Reshaping a nanobody against a PadR family regulator

The surface this nanobody covers is mostly helical. A hydrophobic patch of leucines, an alanine and a tryptophan lies among charged side chains, including several glutamates and a pair of arginines. It belongs to a PadR family transcriptional regulator from Clostridia.

Target sequence: MDHGSGHRHGDCKCAGAPMERFVQPCLLLLLHRQSTHGYDLIHSLEEFGFTDNEADPGTVYRNLRRMEEEGLVSSRWETGGGGPAKRLYRLTPEGEELLHAWAESVEHNKQRLENFLSRYRREFNTGG

Starting nanobody: EVQLVESGGGLVQAGGSLRLSCVASGIIDDNDYLAWYRQPPGNERDWVATIFNSFKKYADSVKGRFTVSRDNAKNTLYLQMNSLEPEDTATYYCWDYFNDIWGQGTLVTVSS

A model of the two together, with the target as the first chain:
Amino acid sequence: MDHGSGHRHGDCKCAGAPMERFVQPCLLLLLHRQSTHGYDLIHSLEEFGFTDNEADPGTVYRNLRRMEEEGLVSSRWETGGGGPAKRLYRLTPEGEELLHAWAESVEHNKQRLENFLSRYRREFNTGG
Amino acid sequence: EVQLVESGGGLVQAGGSLRLSCVASGIIDDNDYLAWYRQPPGNERDWVATIFNSFKKYADSVKGRFTVSRDNAKNTLYLQMNSLEPEDTATYYCWDYFNDIWGQGTLVTVSS
Repeated sequence: MDHGSGHRHGDCKCAGAPMERFVQPCLLLLLHRQSTHGYDLIHSLEEFGFTDNEADPGTVYRNLRRMEEEGLVSSRWETGGGGPAKRLYRLTPEGEELLHAWAESVEHNKQRLENFLSRYRREFNTGG
Repeated sequence: EVQLVESGGGLVQAGGSLRLSCVASGIIDDNDYLAWYRQPPGNERDWVATIFNSFKKYADSVKGRFTVSRDNAKNTLYLQMNSLEPEDTATYYCWDYFNDIWGQGTLVTVSS
């Protein structure tokens, strides 16, 4: 009997994805709601349950840079109020298209996980 | 572990065409987020194209000339490059977002 695999639940297709890959779709979702400054995006990601290591400022700004390069978000400098200039990010139409593609992916993964749990419950006779 | 191997690069005259392939060592499907990047000589790596489920997007510099696609039965990502220009000269890489894995690259040289 093999007790040792700490990664049997970590199979890419079965156990779900590392939270780090979800930084991008969560940023797209937040920007769909409203245009937002980078600092506020970092704060809002913490509310999705990311750890500090998963959604640190470096990771978030690296994702924003990549998304802007790919035309998924755009930004402009916002001045006023007497403070330093801040970048305001907004979702582009192509970014919204990608957000819908992410929703398809997340739904697919959710259904695979629910299929596993349904089979588990039948094996251990917990729901009937 | 997924590994990516590009092929199909070479020397081509301006106006010509090439198809690049990126073969994955593991199973890929529509839910994999895959991209092509290129690195011109002496320059930074630039994004070229992305494919993920129903989503495809291209850099402005290649739009209308390049087409990204995949064949899941062959675990292969493709980049069809038409109407090539000398500015398309670069090493082309495929990238797997979820695993953060790059291929070794394949060199495309477009002569005038």

No binding measurements enter into what follows, and every structure and effect is a prediction. Residues are numbered sequentially along each chain, without an antibody numbering scheme. Each round mutates the incumbent, meaning the best design so far, and compares the result with it. Mutated residues always belong to the binder, and the residues they touch belong to the target.

Round 1. Tyr33 to Ile changes a CDR1 residue that hydrogen bonds to the target's Gln24 and Glu70 and packs against Gln24, Leu98 and Trp102. Predicted affinity decreases, and the starting design remains the incumbent. The model cannot place the mutant with confidence. Isoleucine has neither a broad ring nor a hydroxyl, so it probably cannot serve this partly greasy, partly polar spot.

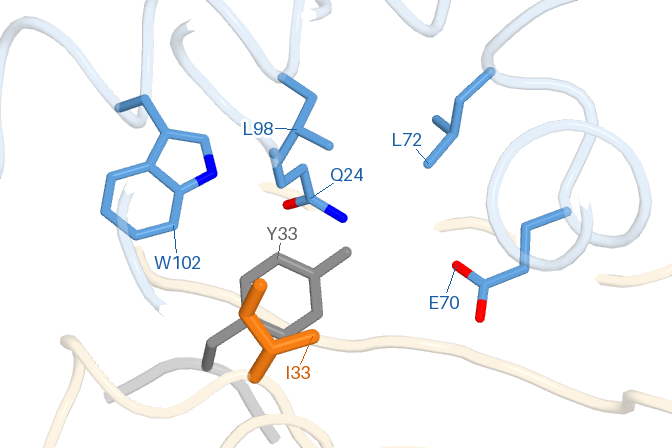
Tyr33 to Ile, with the old side chain gray, the new one orange, and target residues including Gln24, Glu70 and Trp102 blue. Each close-up shows one of several predicted models, with close polar atoms joined by dashes; only those that persist from model to model count as bonds in the text.

Round 2. In CDR2, Lys57 lies against the target's Glu70, Gly71 and Glu94, and the mutation is Lys57 to Thr. Computed binding goes up, making this the new incumbent. Threonine only grazes the glutamates, while the binder's Tyr97 gains a backbone hydrogen bond to the target's Arg21. The contacts do not really explain the gain, since lysine would ordinarily suit acidic neighbours.

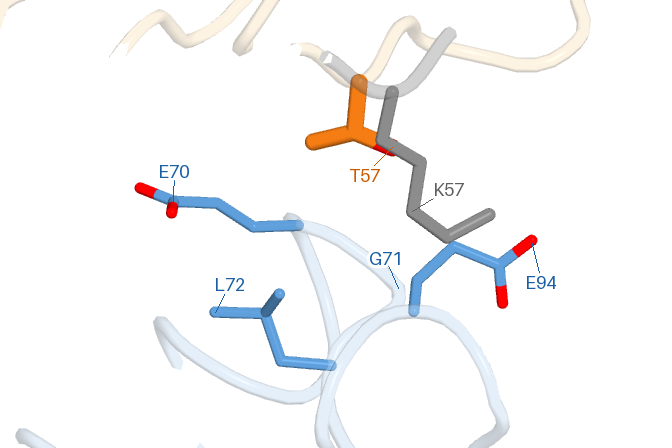
Lys57 to Thr beside the target's Glu70, Gly71 and Glu94.

Round 3. Asn31 to Ser comes with Phe52 to Ile. Asn31 hydrogen bonds to the target's Ser105 and touches His108, while Phe52 covers Leu98, Ala101, Trp102 and Ser105. The pair is expected to hurt and is dropped. Ser31 still bonds to Ser105, through backbone, but loses His108, and Ile52 no longer reaches Leu98 or Trp102. Uncovering those hydrophobic residues is a plausible cause, though either mutation could contribute.

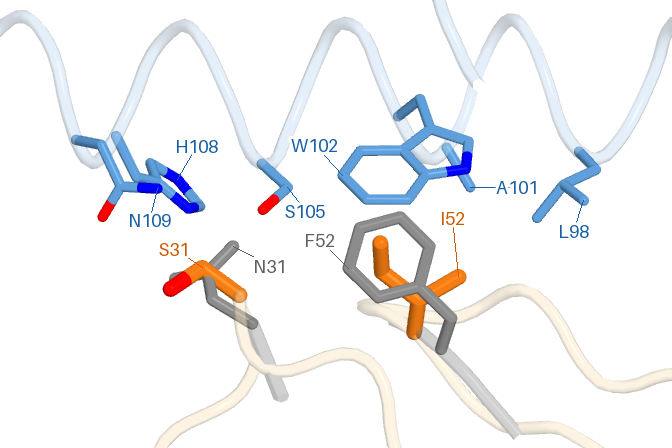
Phe52 to Ile and Asn31 to Ser near the target's Leu98, Trp102, Ser105 and His108.

Round 4. Ile28 to Lys alters a CDR1 residue with no stable contact, and Thr50 to Asn a CDR2 residue that brushes the target's Glu70. Predicted affinity holds level, so the incumbent stays. Lys28 finds no partner, but Asn50 hydrogen bonds to Glu70. Meanwhile the binder's Asn31 loses its bond to Ser105 and its Asp32 loses a salt bridge to Lys13, so gains and losses may cancel.

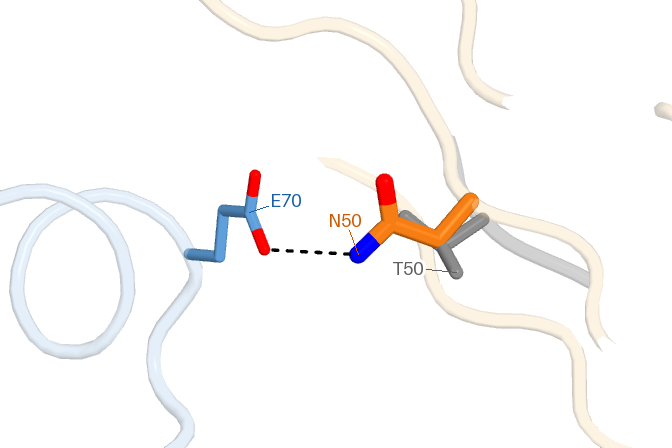
Thr50 to Asn next to the target's Glu70.

Round 5. Asp32 to Ser and Asn53 to His replace, respectively, the salt bridge partner of the target's Lys13 and a CDR2 residue that hydrogen bonds to the backbone of Ala101. By the model, this design is about as likely to bind, and it is set aside. Ser32 makes no lasting contact, while His53 rests on Ala101, Glu104 and Ser105. Either the lost bonds matter little or the new packing compensates.

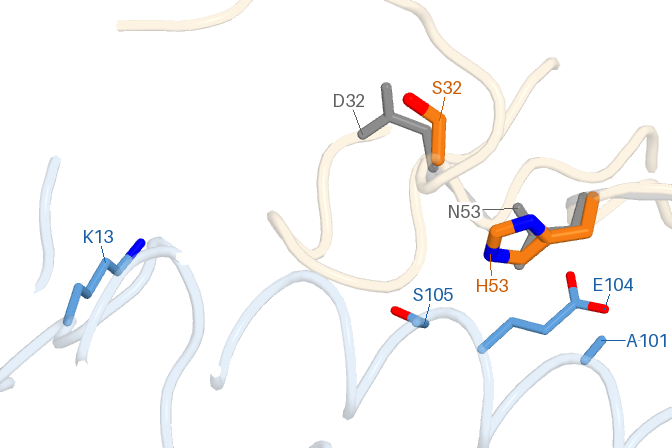
Asn53 to His and Asp32 to Ser, with the target's Lys13, Ala101, Glu104 and Ser105.

Round 6. Tyr97 to Phe and Phe98 to Tyr move a hydroxyl along CDR3. Tyr97 hydrogen bonds with the target's Arg21 and packs on Arg21, Arg66 and Trp102, while Phe98 touches Ala17, Arg21 and Trp102. Computed binding barely moves, and neither mutation is kept. Phe97 retains only Arg66, and Tyr98 holds Arg21 and Trp102. A new hydrogen bond from the binder's Thr50 to Glu70 may offset the losses.

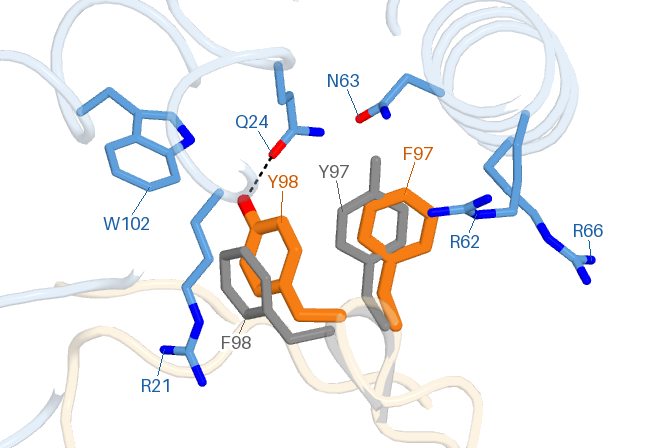
Tyr97 to Phe and Phe98 to Tyr near the target's Arg21, Arg66 and Trp102, with the old binder laid onto the new pose.

Round 7. Asp100 to Ser removes a CDR3 charge that only skims the target's Arg21. Predicted affinity is essentially unchanged, as is the incumbent. Ser100 has no steady partner, and the binder's Tyr97 lets go of Arg21. That apparently costs little, which casts doubt on the Tyr97 backbone bond as an explanation for round 2.

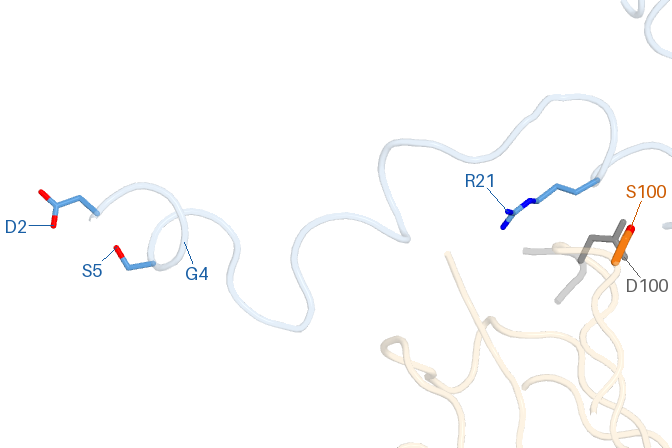
Asp100 to Ser near the target's Arg21.

Round 8. Asn31 to Asp and Asn53 to Met revisit the binder's contacts with Ser105 and His108, and with the Ala101 backbone. The modelled interface improves, and both mutations enter the incumbent. Asp31 keeps the hydrogen bond to Ser105, and Met53 lies along Ala101, Glu104 and Ser105. The pose also shifts, with the binder's Tyr97 loosening its hold on Arg21 and bonding to Asn63. Methionine's packing might help, but histidine made similar contacts without a gain, so the cause remains open.

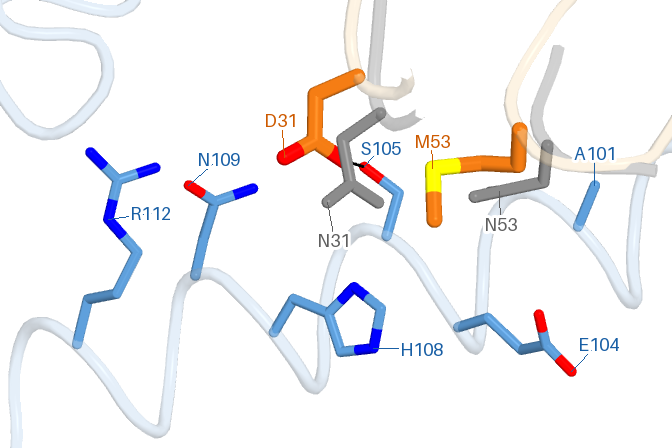
Asn31 to Asp and Asn53 to Met along the target's Ala101, Glu104, Ser105 and His108.

Round 9. Ile28 to Leu and Asp29 to Ser affect CDR1 residues that now have only glancing contact with the target's Lys13. The model sees no real difference in binding, and the incumbent stands. Neither replacement settles against the target, suggesting that this stretch of the loop contributes little.

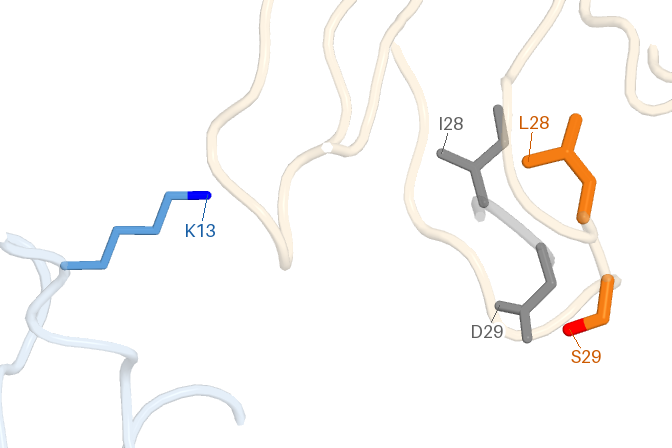
Asp29 to Ser and Ile28 to Leu near the target's Lys13.

Round 10. Phe98 to Val shrinks a side chain resting on the target's Arg21 and Trp102, and Asn99 to Phe enlarges one with no regular contact. Computed binding stays about the same, so neither carries forward. Val98 keeps only Arg21, while Phe99 reaches Arg8 and Asp11 near the target's N terminus. The new packing may replace the old, or the ring at 98 may simply be dispensable.

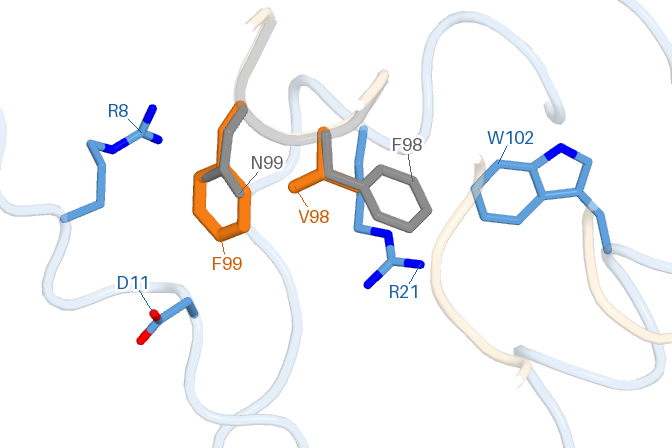
Phe98 to Val and Asn99 to Phe among the target's Arg8, Asp11, Arg21 and Trp102.

Round 11. Asp31 to Glu lengthens the acid bonded to the target's Ser105, and Met53 to Gly removes the side chain lying on Ala101, Glu104 and Ser105. The expected effect is neutral, and the incumbent remains. Glu31 hydrogen bonds to both Ser105 and Asn109, while Gly53 makes no steady contact. Unless the extra bond masks a loss, methionine's packing is not essential.

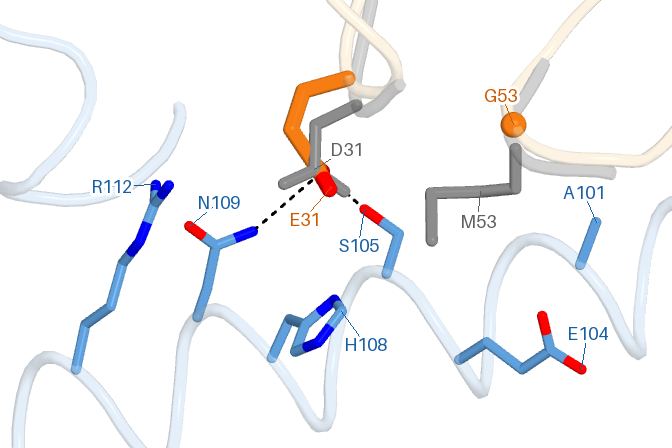
Asp31 to Glu and Met53 to Gly beside the target's Glu104, Ser105 and Asn109.

Round 12. Phe55 to Trp is paired with Phe98 to Leu. In CDR2, Phe55 packs on the target's Leu72, Glu97 and Leu98, and in CDR3, Phe98 packs on Arg21 and Trp102. The modelled interface deteriorates, and the pair is discarded. Trp55 keeps the old contacts and adds Ala101, while Leu98 of the binder touches only Arg21. Since valine gave up the same Trp102 contact without evident cost, the bulky tryptophan is the likelier cause, though its contacts show no fault.

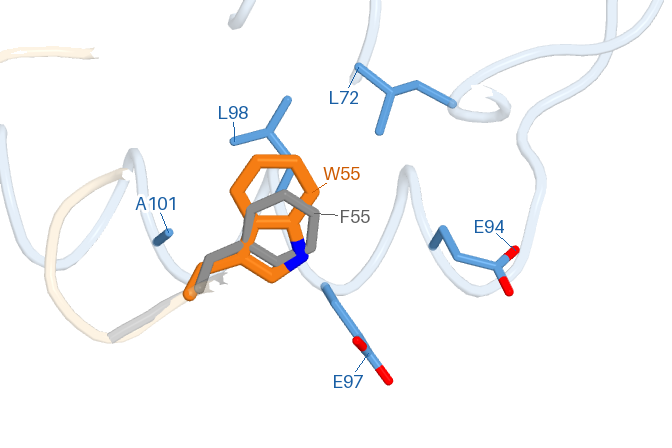
Phe55 to Trp against the target's Leu72, Glu97, Leu98 and Ala101.

Round 13. Tyr33 to Val and Tyr97 to Trp replace one tyrosine that packs on the target's Gln24 and Leu98 and bonds to Glu70, and another that bonds to Asn63. The model finds this design less likely to bind, leaving the incumbent in place. The pose shifts, with Val33 scarcely reaching Trp102 and Trp97 spreading over Gln24, Arg66, Met67 and Glu70. Round 1 points to the loss of Tyr33 as the likely reason, although Trp97 may share responsibility.

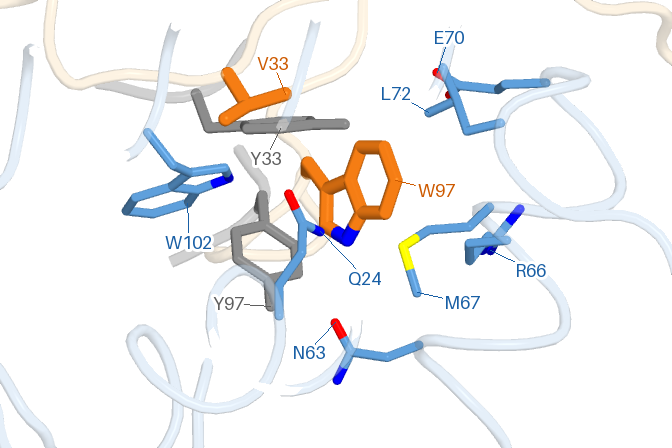
Tyr97 to Trp and Tyr33 to Val among the target's Gln24, Arg66, Glu70 and Trp102.

Round 14. Asp29 to Asn neutralizes a residue in faint contact with the target's Lys13. Predicted affinity is much as before, and the mutation is not adopted. The pose moves and Asn29 has no consistent partner. As in round 9, the charge here seems unnecessary.

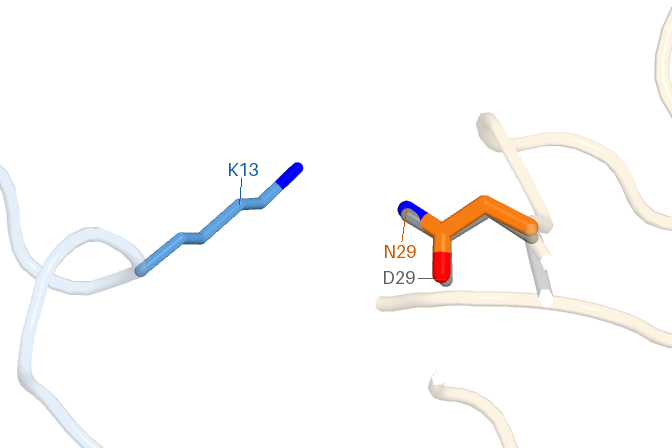
Asp29 to Asn near the target's Lys13.

Round 15. Phe52 to Leu, on its own, replaces the ring covering the target's Leu98, Ala101, Trp102 and Ser105. Computed binding neither rises nor falls appreciably, so the incumbent keeps phenylalanine. Leu52 still reaches Leu98, Ala101 and Trp102, and the binder's Tyr33 and Phe55 adjust around it. Leucine branches farther from the backbone than isoleucine, which may let it cover what Ile52 missed.

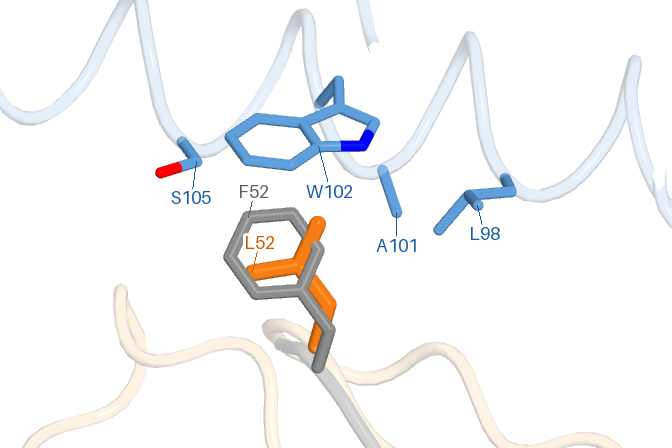
Phe52 to Leu over the target's Leu98, Ala101, Trp102 and Ser105.

Round 16. Phe52 to Met changes the same ring, alongside Thr57 to His at a position just brushing the target's Glu94. The modelled interface is about as good, and the incumbent holds. Met52 packs on Leu98 and Trp102, again suggesting that hydrophobic reach matters more than aromaticity. His57 touches Glu94 and hydrogen bonds to the Glu70 backbone, with no net benefit apparent.

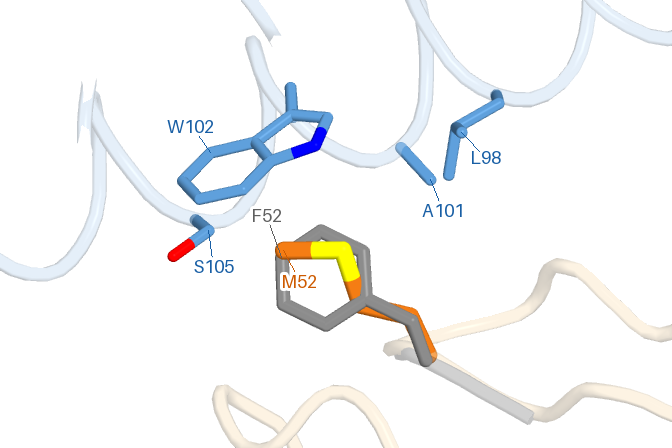
Phe52 to Met beside the target's Leu98 and Trp102.

Round 17. Phe98 to Leu, at the contact with the target's Arg21 and Trp102, now comes with Asp100 to Gly, at a position with no stable partner. Predicted affinity stays flat, and neither is retained. The binder's Leu98 touches only Arg21, and Gly100 remains unengaged. Leucine's apparent harmlessness here strengthens the suspicion that Trp55 caused the decline in round 12.

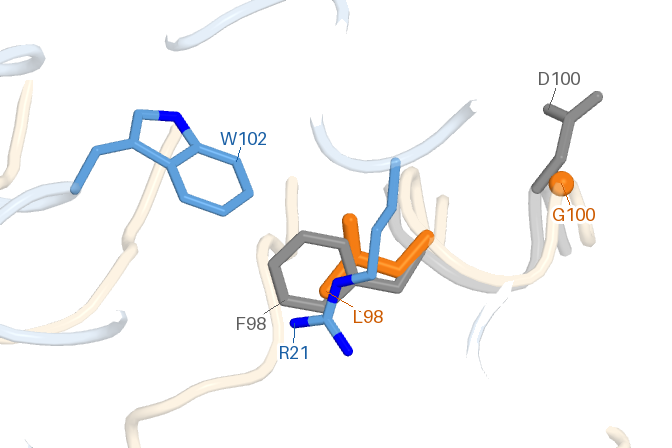
Phe98 to Leu and Asp100 to Gly near the target's Arg21 and Trp102.

Round 18. Met53 to Arg and Phe98 to Asp put charges in place of side chains that pack on the target's Ala101, Glu104 and Ser105, and on Arg21 and Trp102. Predicted affinity increases, and this becomes the incumbent. Arg53 forms a salt bridge with Glu104, and Asp98 forms one with Arg21. The binder's Asp31 and Tyr33 also gain hydrogen bonds to Arg21 and Arg66, while its Tyr97 releases Asn63. Matching the target's charges is the likely reason, though neither mutation is tested alone.

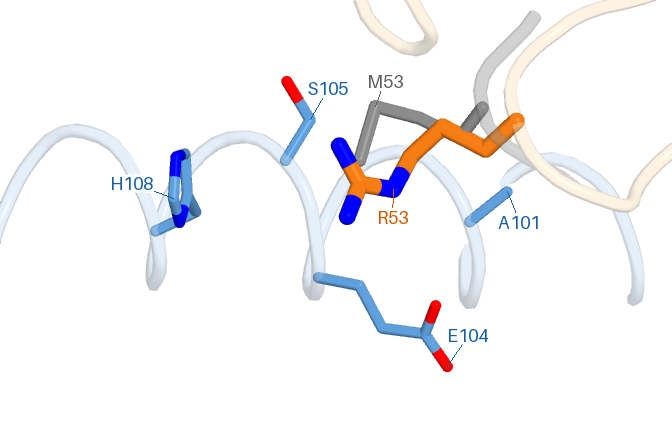
Met53 to Arg beside the target's Glu104 and Ser105.

The round 18 design is the best overall, with a confidently modelled interface and far better predicted binding than the start. Its net mutations are Asn31 to Asp, Asn53 to Arg, Lys57 to Thr and Phe98 to Asp.

Final nanobody: EVQLVESGGGLVQAGGSLRLSCVASGIIDDDDYLAWYRQPPGNERDWVATIFRSFKTYADSVKGRFTVSRDNAKNTLYLQMNSLEPEDTATYYCWDYDNDIWGQGTLVTVSS

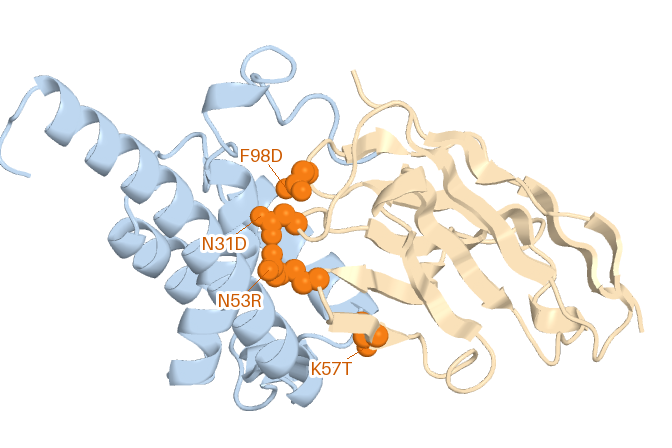
The final complex, with the target pale blue, the binder pale orange and the side chains that differ from the start as orange spheres.

For this target, the predictions favor a hydrophobic centre with complementary charges around it. Binder position 33 prefers tyrosine, which packs on the target's Leu98 while hydrogen bonding to Gln24, Arg66 and Glu70. Position 52 suits a hydrophobic side chain that reaches the target's Leu98 and Trp102, whether phenylalanine, leucine or methionine, and phenylalanine at 55 covers Leu72 and Leu98. The binder's Trp47, Trp95 and Tyr97 add packing around Glu69, Glu70, Arg66 and Arg21, although the tryptophans are never varied.

Around that centre, the model favors arginine at 53 facing the target's Glu104 together with aspartate at 98 facing Arg21. An acid at 31 can hydrogen bond to Ser105 and Asn109, and threonine does better than lysine at 57. Binder positions 28, 29 and 100 appear to matter little. The predictions argue against small branched residues at 33 and, less firmly because each comes with another mutation, against isoleucine at 52 and tryptophan at 55.